# Mutations in a nanobody against a DUF2922 domain-containing protein

The target is a DUF2922 domain-containing protein from Bacillota.

Target sequence: MITKRLELIFQNAAGNRSTLAVIDPRENLTEAEVRAAMELILAKNIFTSPGGDLVAIVGARIVTREVTDIIAA

Starting nanobody, numbered sequentially along the chain: EVQLVESGGGLVQAGGSLRLSCAASGFTFSDNLMGWYRQAPGKQRVVVASILTNGSTYYSNSVKGRFTISRDNAKNTVYLQMNSLKPEDTAVYYCAKDNILSFLGRYGDADYWGQGTQVTVSS

Here is the predicted structure of the unmutated complex.
Amino acid sequence: MITKRLELIFQNAAGNRSTLAVIDPRENLTEAEVRAAMELILAKNIFTSPGGDLVAIVGARIVTREVTDIIAA
Amino acid sequence: EVQLVESGGGLVQAGGSLRLSCAASGFTFSDNLMGWYRQAPGKQRVVVASILTNGSTYYSNSVKGRFTISRDNAKNTVYLQMNSLKPEDTAVYYCAKDNILSFLGRYGDADYWGQGTQVTVSS
Repeated sequence: MITKRLELIFQNAAGNRSTLAVIDPRENLTEAEVRAAMELILAKNIFTSPGGDLVAIVGARIVTREVTDIIAA
Repeated sequence: EVQLVESGGGLVQAGGSLRLSCAASGFTFSDNLMGWYRQAPGKQRVVVASILTNGSTYYSNSVKGRFTISRDNAKNTVYLQMNSLKPEDTAVYYCAKDNILSFLGRYGDADYWGQGTQVTVSS
């Protein structure tokens, strides 16, 4: 079983990293599309974290998890 | 209250074209992401196209090059021009008021949905 999530990594006001995750992201997302979405998140200021509001983009990544059963359930 | 009303669906032969419209009300249209999703019988509703507040557009692989999403902020309306239609495009098409996280995902998890308009493409 292969699953994917898109992790959007931001810096918060305290200087720490805060990550928003999107399960089952769209295929063929480009850097430009992801950056545009992250910039909109910052501009709208609609998310916050324990260390305060999100203030900057750190990065974004696709995390792929593969599970192979050795003994099938 | 948020309302999204789709129109323009119908029956069309393969290779033909349709233009869907979605009239929006109850929110500041120009400040919101809009999208078109579709649901074939027995399947999950999936993204077809999205348009950001700055006019940038995004398409699923299955429709890229054939469909064009656009918006008219003066009319609070989003459009989907569908060309070179295939039987595989047969589905109920939904207009959506997207949110930024729903925009990044494959499946329908938008803030609000229209009632849908049927598109049927005959071979």

All structures and effects on binding are computed rather than measured, and they may be mistaken.

Trial 1. Y58W+F103L changes the binder's Tyr58 in CDR2, which rests against target Glu33, and Phe103 in CDR3, which contacts target Ala37 and makes a backbone hydrogen bond to target Arg26. With these mutations, the modelled complex seems more loosely bound than with the starting design, which remains the best design so far. The variant cannot be placed reliably on the target, so neither the larger ring at 58 nor the lost ring at 103 can be singled out.

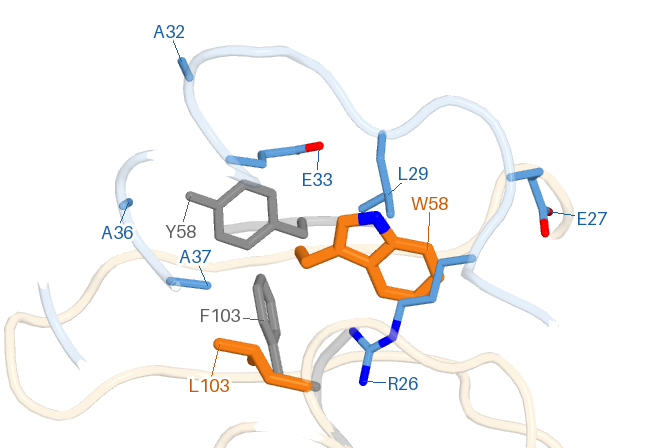
Y58W+F103L, with old side chains in gray, new ones in orange and target residues, including Arg26, Glu33 and Ala37, in blue. Dashes in these pictures mark polar contacts in a single prediction; the text goes by what most predictions agree on, which may be fewer bonds.

Trial 2. S56T adds a methyl group to a CDR2 serine that has no lasting contact with the target. Against the best design so far, predicted binding is equivalent, and the mutation is not kept. Thr56 also forms no steady contact, which probably explains the lack of effect.

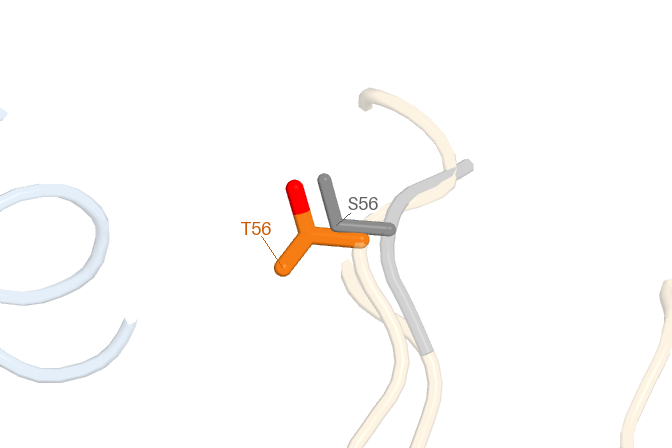
S56T, with no target residue near enough to be shown.

Trial 3. D31E+S50N alters Asp31 in CDR1, which grazes target Lys44, and Ser50 in CDR2, which hydrogen-bonds to target Arg26. In this variant, the computed bond with the target is about as strong as in the best design so far, and neither mutation is retained. Glu31 still only grazes the lysine and Asn50 preserves the hydrogen bond, so both seem to do the same job as their predecessors.

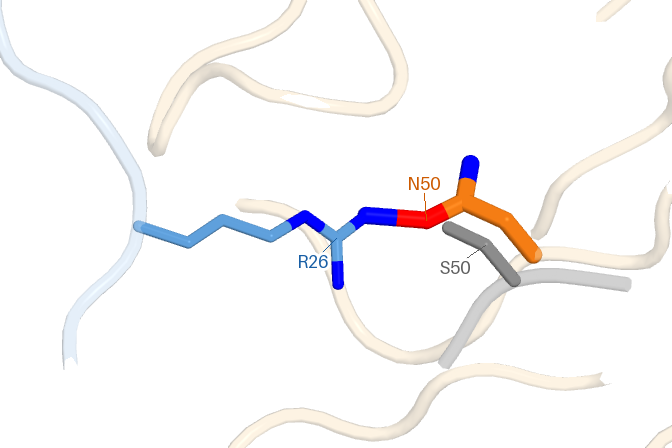
S50N beside target Arg26.

Trial 4. Y58F+G105E removes the hydroxyl from Tyr58, next to target Glu33, and puts an acidic side chain on CDR3's Gly105, whose backbone bonds to target Arg26. The variant is expected to bind on par with the best design so far and is set aside. Phe58 lies against target Arg26, Leu29 and Glu33, with a backbone hydrogen bond to Arg26, while Glu105 trades its hydrogen bond for contact with target Val22. Binder Leu52 reaches target Ala36, and binder Ile100 leaves target Ala37 and gains Lys44 and Ile46. These gains and losses may cancel.

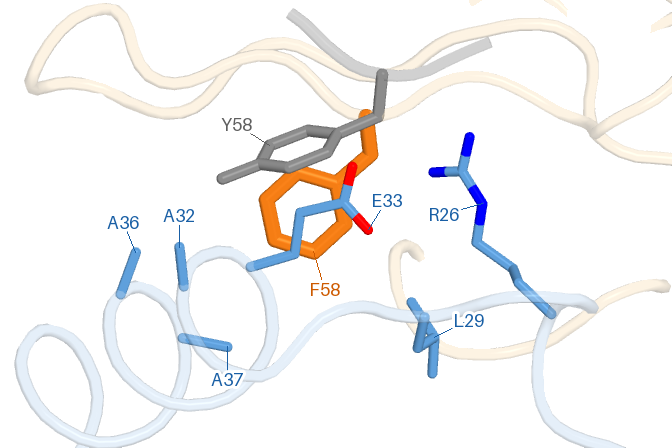
Y58F among target residues including Arg26, Leu29 and Glu33.

Trial 5. L33V+L104I shortens Leu33 in CDR1, which touches target Leu40, and moves the branch point of Leu104 in CDR3. Leu104 sits among target Leu6, Leu8, Val22, Leu29 and Ala37, and its backbone pairs with that of target Arg26. The predicted effect on binding is unfavorable, and the pair is dropped. No dependable binding geometry emerges. Both mutations preserve hydrophobic character, which suggests that reach or shape matters at one or both sites.

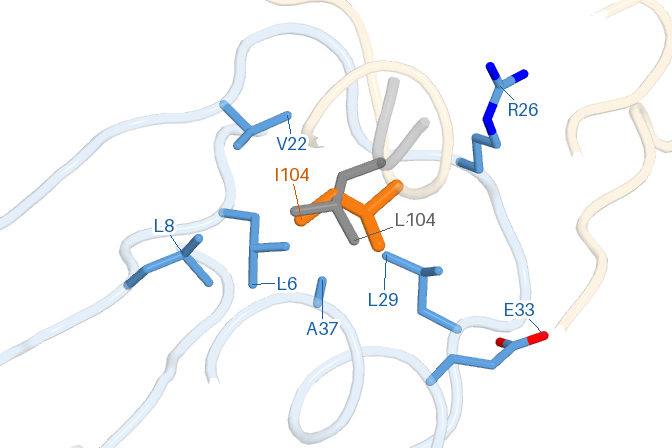
L104I with target residues including Leu6, Leu8, Val22 and Leu29.

Trial 6. L52F+D98G changes two peripheral residues: Leu52 in CDR2 brushes target Ala36, and Asp98 in CDR3 brushes target Arg26. With this pair, the modelled complex seems less tightly bound, so the best design so far stands. The variant's placement is uncertain, and the faint original contacts do not explain the loss. The ring might crowd the target helix, or glycine might loosen CDR3.

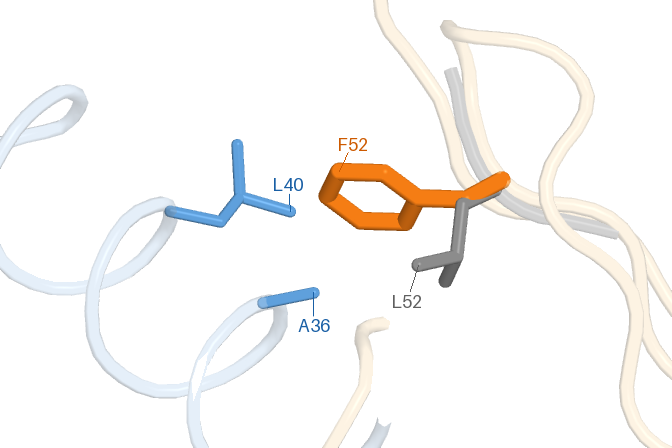
L52F near target Ala36 and Leu40, with the variant superimposed on the earlier design.

Trial 7. L104D+Y107K puts charges in place of Leu104, in the target's hydrophobic pocket, and CDR3's Tyr107, which leans on target Asp24. Compared with the best design so far, predicted binding is far weaker, and both mutations are discarded. The new contacts cannot be assigned. Burying a carboxylate among nonpolar side chains is costly and is a plausible cause, although Lys107 may contribute.

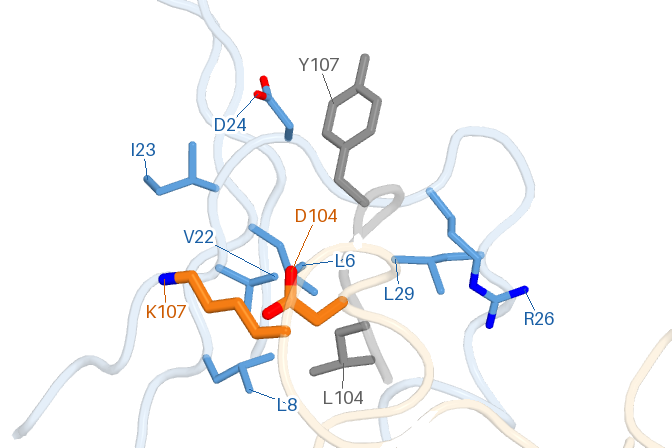
L104D+Y107K with target residues including Leu6, Val22, Asp24 and Leu29.

Trial 8. Y58K+I100D replaces Tyr58, beside target Glu33, and CDR3's Ile100, which covers Ala37, Leu40 and Ile41 on the target helix. In this variant, the bond with the target is predicted to be weaker than in the best design so far, which stays unchanged. There is no trustworthy arrangement to show whether Lys58 pairs with the glutamate. Aspartate seems a poor match for the nonpolar helix face, but the loss of the ring at 58 could also matter.

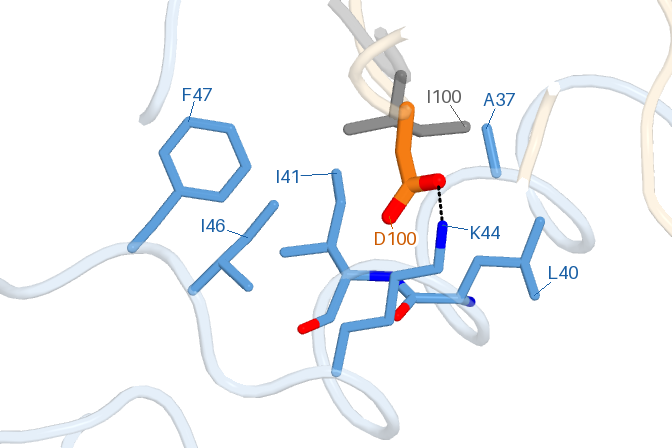
I100D with target residues including Ala37, Leu40 and Ile41.

Trial 9. L101W enlarges a CDR3 leucine that contacts target Phe47. The variant is expected to show binding on par with the best design so far and is not carried forward. Trp101 keeps that contact and extends to target Leu20 and Val22, while binder Leu104 loses target Leu8. There appears to be room for a large ring, with its added packing perhaps offset by the loss nearby.

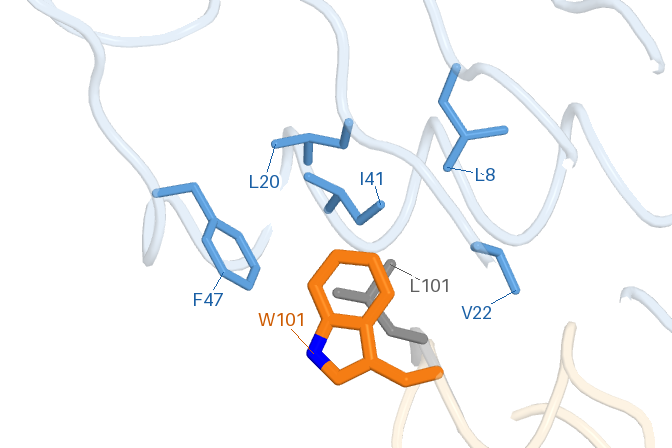
L101W with target Leu8, Leu20, Val22, Ile41 and Phe47.

Trial 10. F103L+G105L places leucines at two binder positions that make backbone hydrogen bonds to target Arg26, of which Phe103 also touches target Ala37. The computed effect is unfavorable, and neither is kept. The model settles on no clear binding mode. F103L also appears in the weaker variant of trial 1, and position 105 accepts glutamate in trial 4, so suspicion falls on the lost phenyl ring, though no trial isolates it.

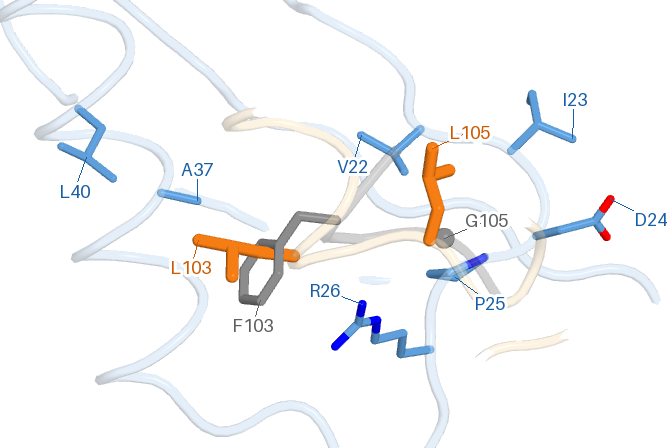
F103L+G105L with target residues including Val22, Arg26 and Ala37.

Trial 11. Y58E+R106S changes Tyr58, which lies against target Glu33, and CDR3's Arg106, whose main chain bonds to that of target Asp24. With these mutations, the predicted complex seems more loosely bound, and they are left behind. Its contacts are unresolved. Adding a negative charge near one target acid and removing a positive charge near another could each worsen the electrostatic match.

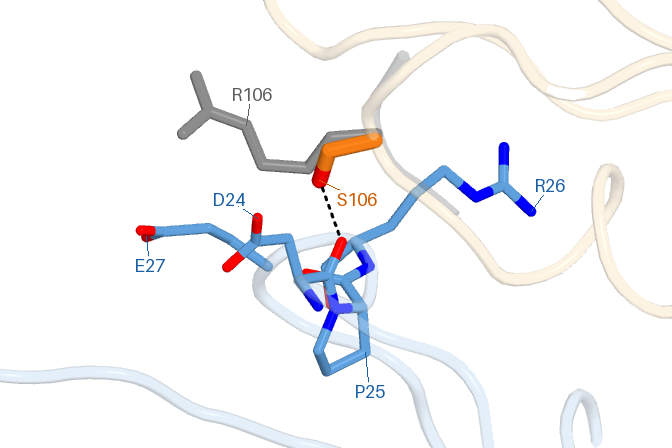
R106S beside target Asp24, Pro25, Arg26 and Glu27.

Trial 12. L104Y+R106F substitutes aromatic rings for the pocket-filling Leu104 and for Arg106, the backbone partner of target Asp24. Against the best design so far, computed binding is much weaker, and the variant is rejected. No reliable fit is found. Tyrosine may be too bulky for the pocket, and together with the isoleucine and aspartate variants this suggests a preference for leucine's shape and chemistry. Each of those variants, however, carries a second mutation.

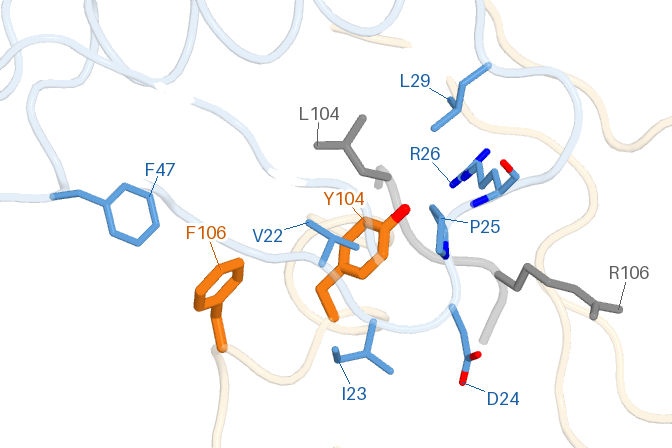
L104Y+R106F superimposed on the earlier design, near target residues including Val22, Asp24 and Leu29.

Trial 13. S50F+L101P replaces Ser50, a hydrogen-bond partner of target Arg26, and Leu101, which meets target Phe47. In this variant, the modelled bond with the target is weaker than in the best design so far, and neither mutation is adopted. With the binder's position in doubt, the reasons are conjecture: a phenyl ring cannot supply the hydrogen bond that serine or asparagine makes, and proline may distort CDR3.

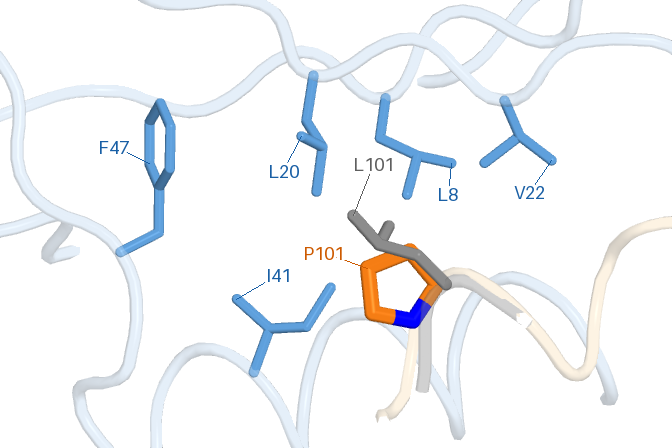
L101P with target residues including Leu20, Val22 and Phe47.

Trial 14. Y58D+L101R introduces charges at Tyr58, next to target Glu33, and Leu101, next to target Phe47. The variant is expected to bind more weakly than the best design so far and is dropped. It yields no credible set of contacts. Asp58 may repel the glutamate, while Arg101 brings a charge to a nonpolar patch that accommodates leucine or tryptophan.

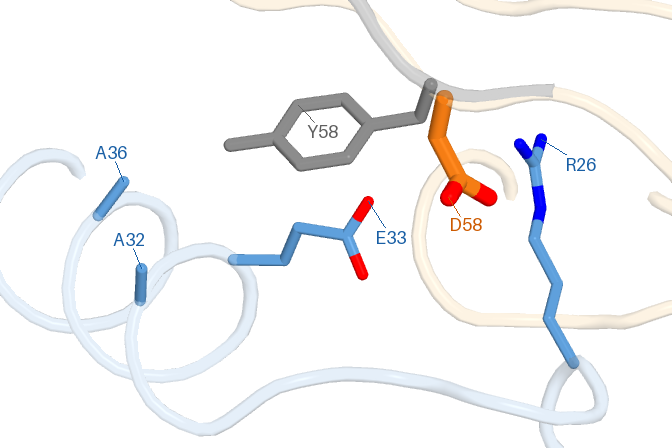
Y58D with target Arg26, Ala32, Glu33 and Ala36.

Trial 15. T57N changes a CDR2 threonine that only skims target Glu33. It has essentially no predicted effect on binding and is not retained. Asn57 stays just as marginal. Elsewhere, binder Asn61 gains packing and a backbone hydrogen bond with target Glu27, and binder Asp98 forms a salt bridge with target Arg26. Why these additions bring no benefit is unclear.

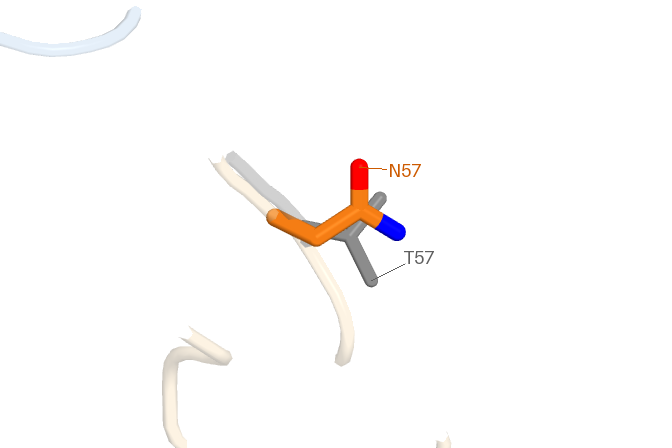
T57N, with no target residue within drawing range.

Trial 16. S56T+Y107G combines a threonine at position 56, where serine makes no stable contact, with removal of the Tyr107 ring that rests on target Asp24. With this pair, the modelled complex seems far more tightly bound, and the variant becomes the best design so far. Gly107 makes a main-chain hydrogen bond with the backbone of target Ile23, and Thr56 now sits against target Glu33 and Ala36. Binder Leu52 gains target Ala36 and Leu40, and binder Leu104 gains target Val34. Since S56T alone is neutral in trial 2, the gain appears to require Y107G, by itself or together with Thr56. Glycine may let CDR3 approach the target strand and thereby seat CDR2 on the helix.

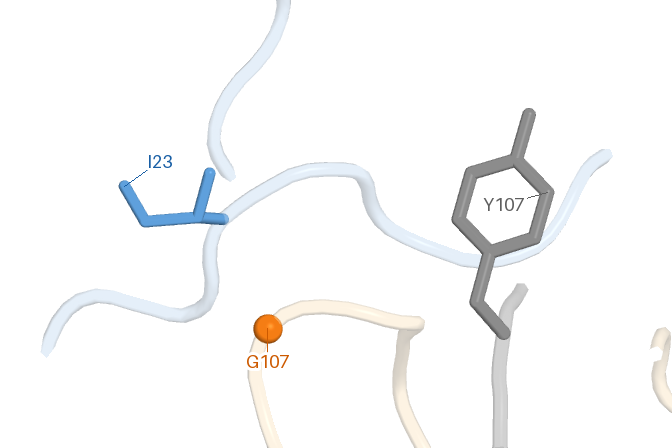
Y107G beside target Ile23, with the earlier binder superimposed on the variant.

Trial 17. L33I reshapes CDR1's Leu33, which in the best design so far makes only glancing contact with target Leu40. Against that design, predicted binding is stronger, and L33I is carried forward with S56T+Y107G. Ile33 now packs against the target leucine, although binder Leu52, Ile100 and Leu101 lose their contacts with target Leu40, Ala37 and Phe47, respectively. Isoleucine may fit the helix better, combining early branching with a length that the valine of trial 5 lacks, but the contacts alone do not explain the net gain.

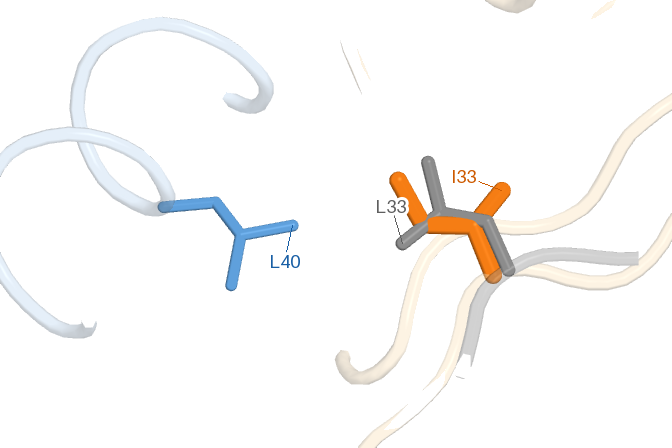
L33I beside target Leu40.

Trial 18. G108A+A110P changes two CDR3 residues that have no persistent contact with the target. In this variant, the computed bond with the target is stronger than in the best design so far, and both mutations are kept. Neither Ala108 nor Pro110 engages the target steadily, so the effect is presumably indirect. Both restrict backbone freedom, and either or both may hold the loop nearer its bound shape.

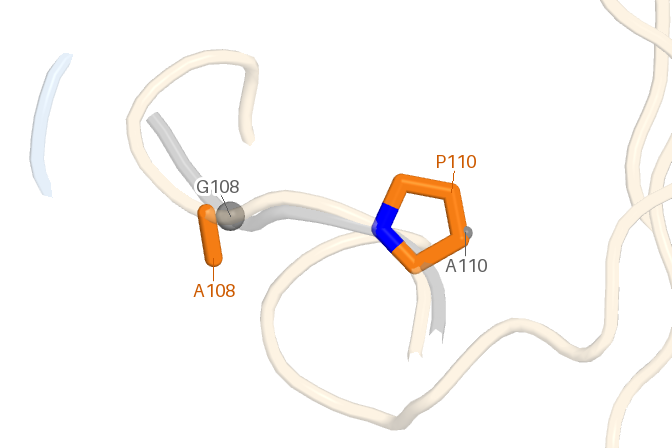
G108A+A110P, with no target residue close enough to appear.

Trial 19. T53V+R106G changes Thr53 in CDR2, which lightly touches target Leu40, and Arg106, which by now adds packing and a salt bridge to its backbone bond with target Asp24. The variant is expected to show weaker binding than the best design so far and is not adopted. Val53 settles against target Leu40 and binder Phe103 against target Ala37, but Gly106 keeps only the backbone bond. Losing the arginine's interactions probably outweighs the new packing, though the two mutations are not separated.

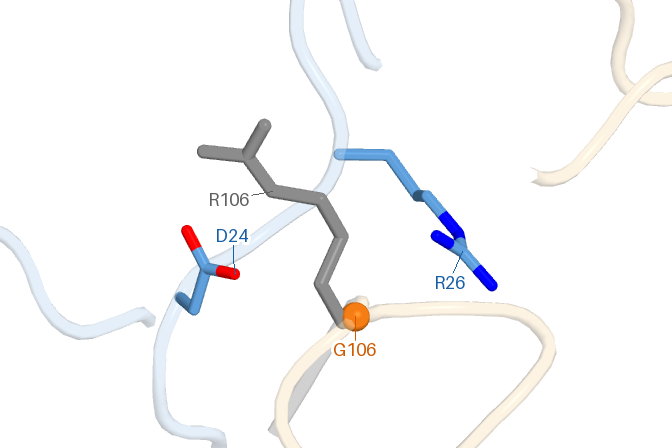
R106G with target Asp24 and Arg26.

The best design overall comes from trial 18 and carries L33I+S56T+Y107G+G108A+A110P. It is predicted to bind far better than the starting nanobody, and its interface is modelled with confidence.

Final sequence: EVQLVESGGGLVQAGGSLRLSCAASGFTFSDNIMGWYRQAPGKQRVVVASILTNGTTYYSNSVKGRFTISRDNAKNTVYLQMNSLKPEDTAVYYCAKDNILSFLGRGADPDYWGQGTQVTVSS

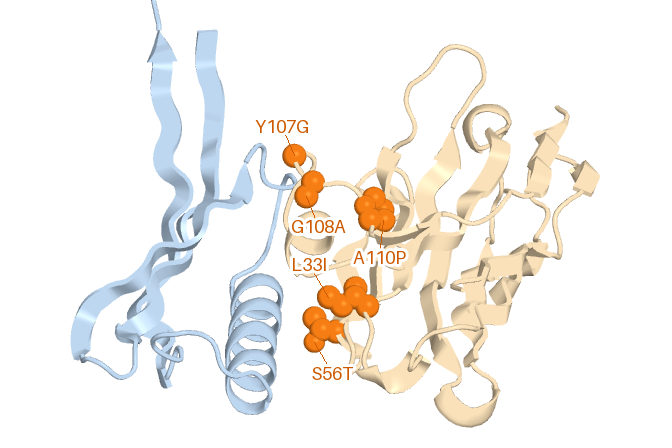
The whole final complex, with the target in pale blue, the binder in pale orange and side chains that differ from the start as orange spheres.

The predictions favor a binder that fills the target's hydrophobic pocket and pairs with the backbone beside it. Leucine is the preferred anchor at binder position 104, among target Leu6, Val22, Leu29, Val34 and Ala37. Binder residues 102 to 104 make backbone hydrogen bonds to target Arg26, arginine at 106 holds target Asp24 through both backbone and charge, and glycine at 107 bonds to target Ile23. Just beyond them, the less flexible pair Ala108 and Pro110 is favored.

Along the target helix, the predictions favor mostly aliphatic side chains of moderate size: binder Ile33 on target Leu40, Ile100 on target Leu40 and Ile41, Leu52 on target Ala36 and, in the company of Gly107, Thr56 on target Glu33 and Ala36. Tyrosine or phenylalanine suits binder position 58, against target Arg26 and Leu29, while the framework's Val47 and Asn61 meet target Arg26 and Asn28, respectively. Binder position 50 accepts serine or asparagine, and 101 accepts leucine or tryptophan.

The changes to avoid are less certain, because each comes from a paired mutation. The largest predicted losses accompany a charged or bulky aromatic residue at binder position 104. The predictions also disfavor variants with isoleucine there, a charge or tryptophan at 58, a charge at 100 or 101, proline at 101, phenylalanine at 50 or 52, leucine at 103, or the loss of arginine at 106.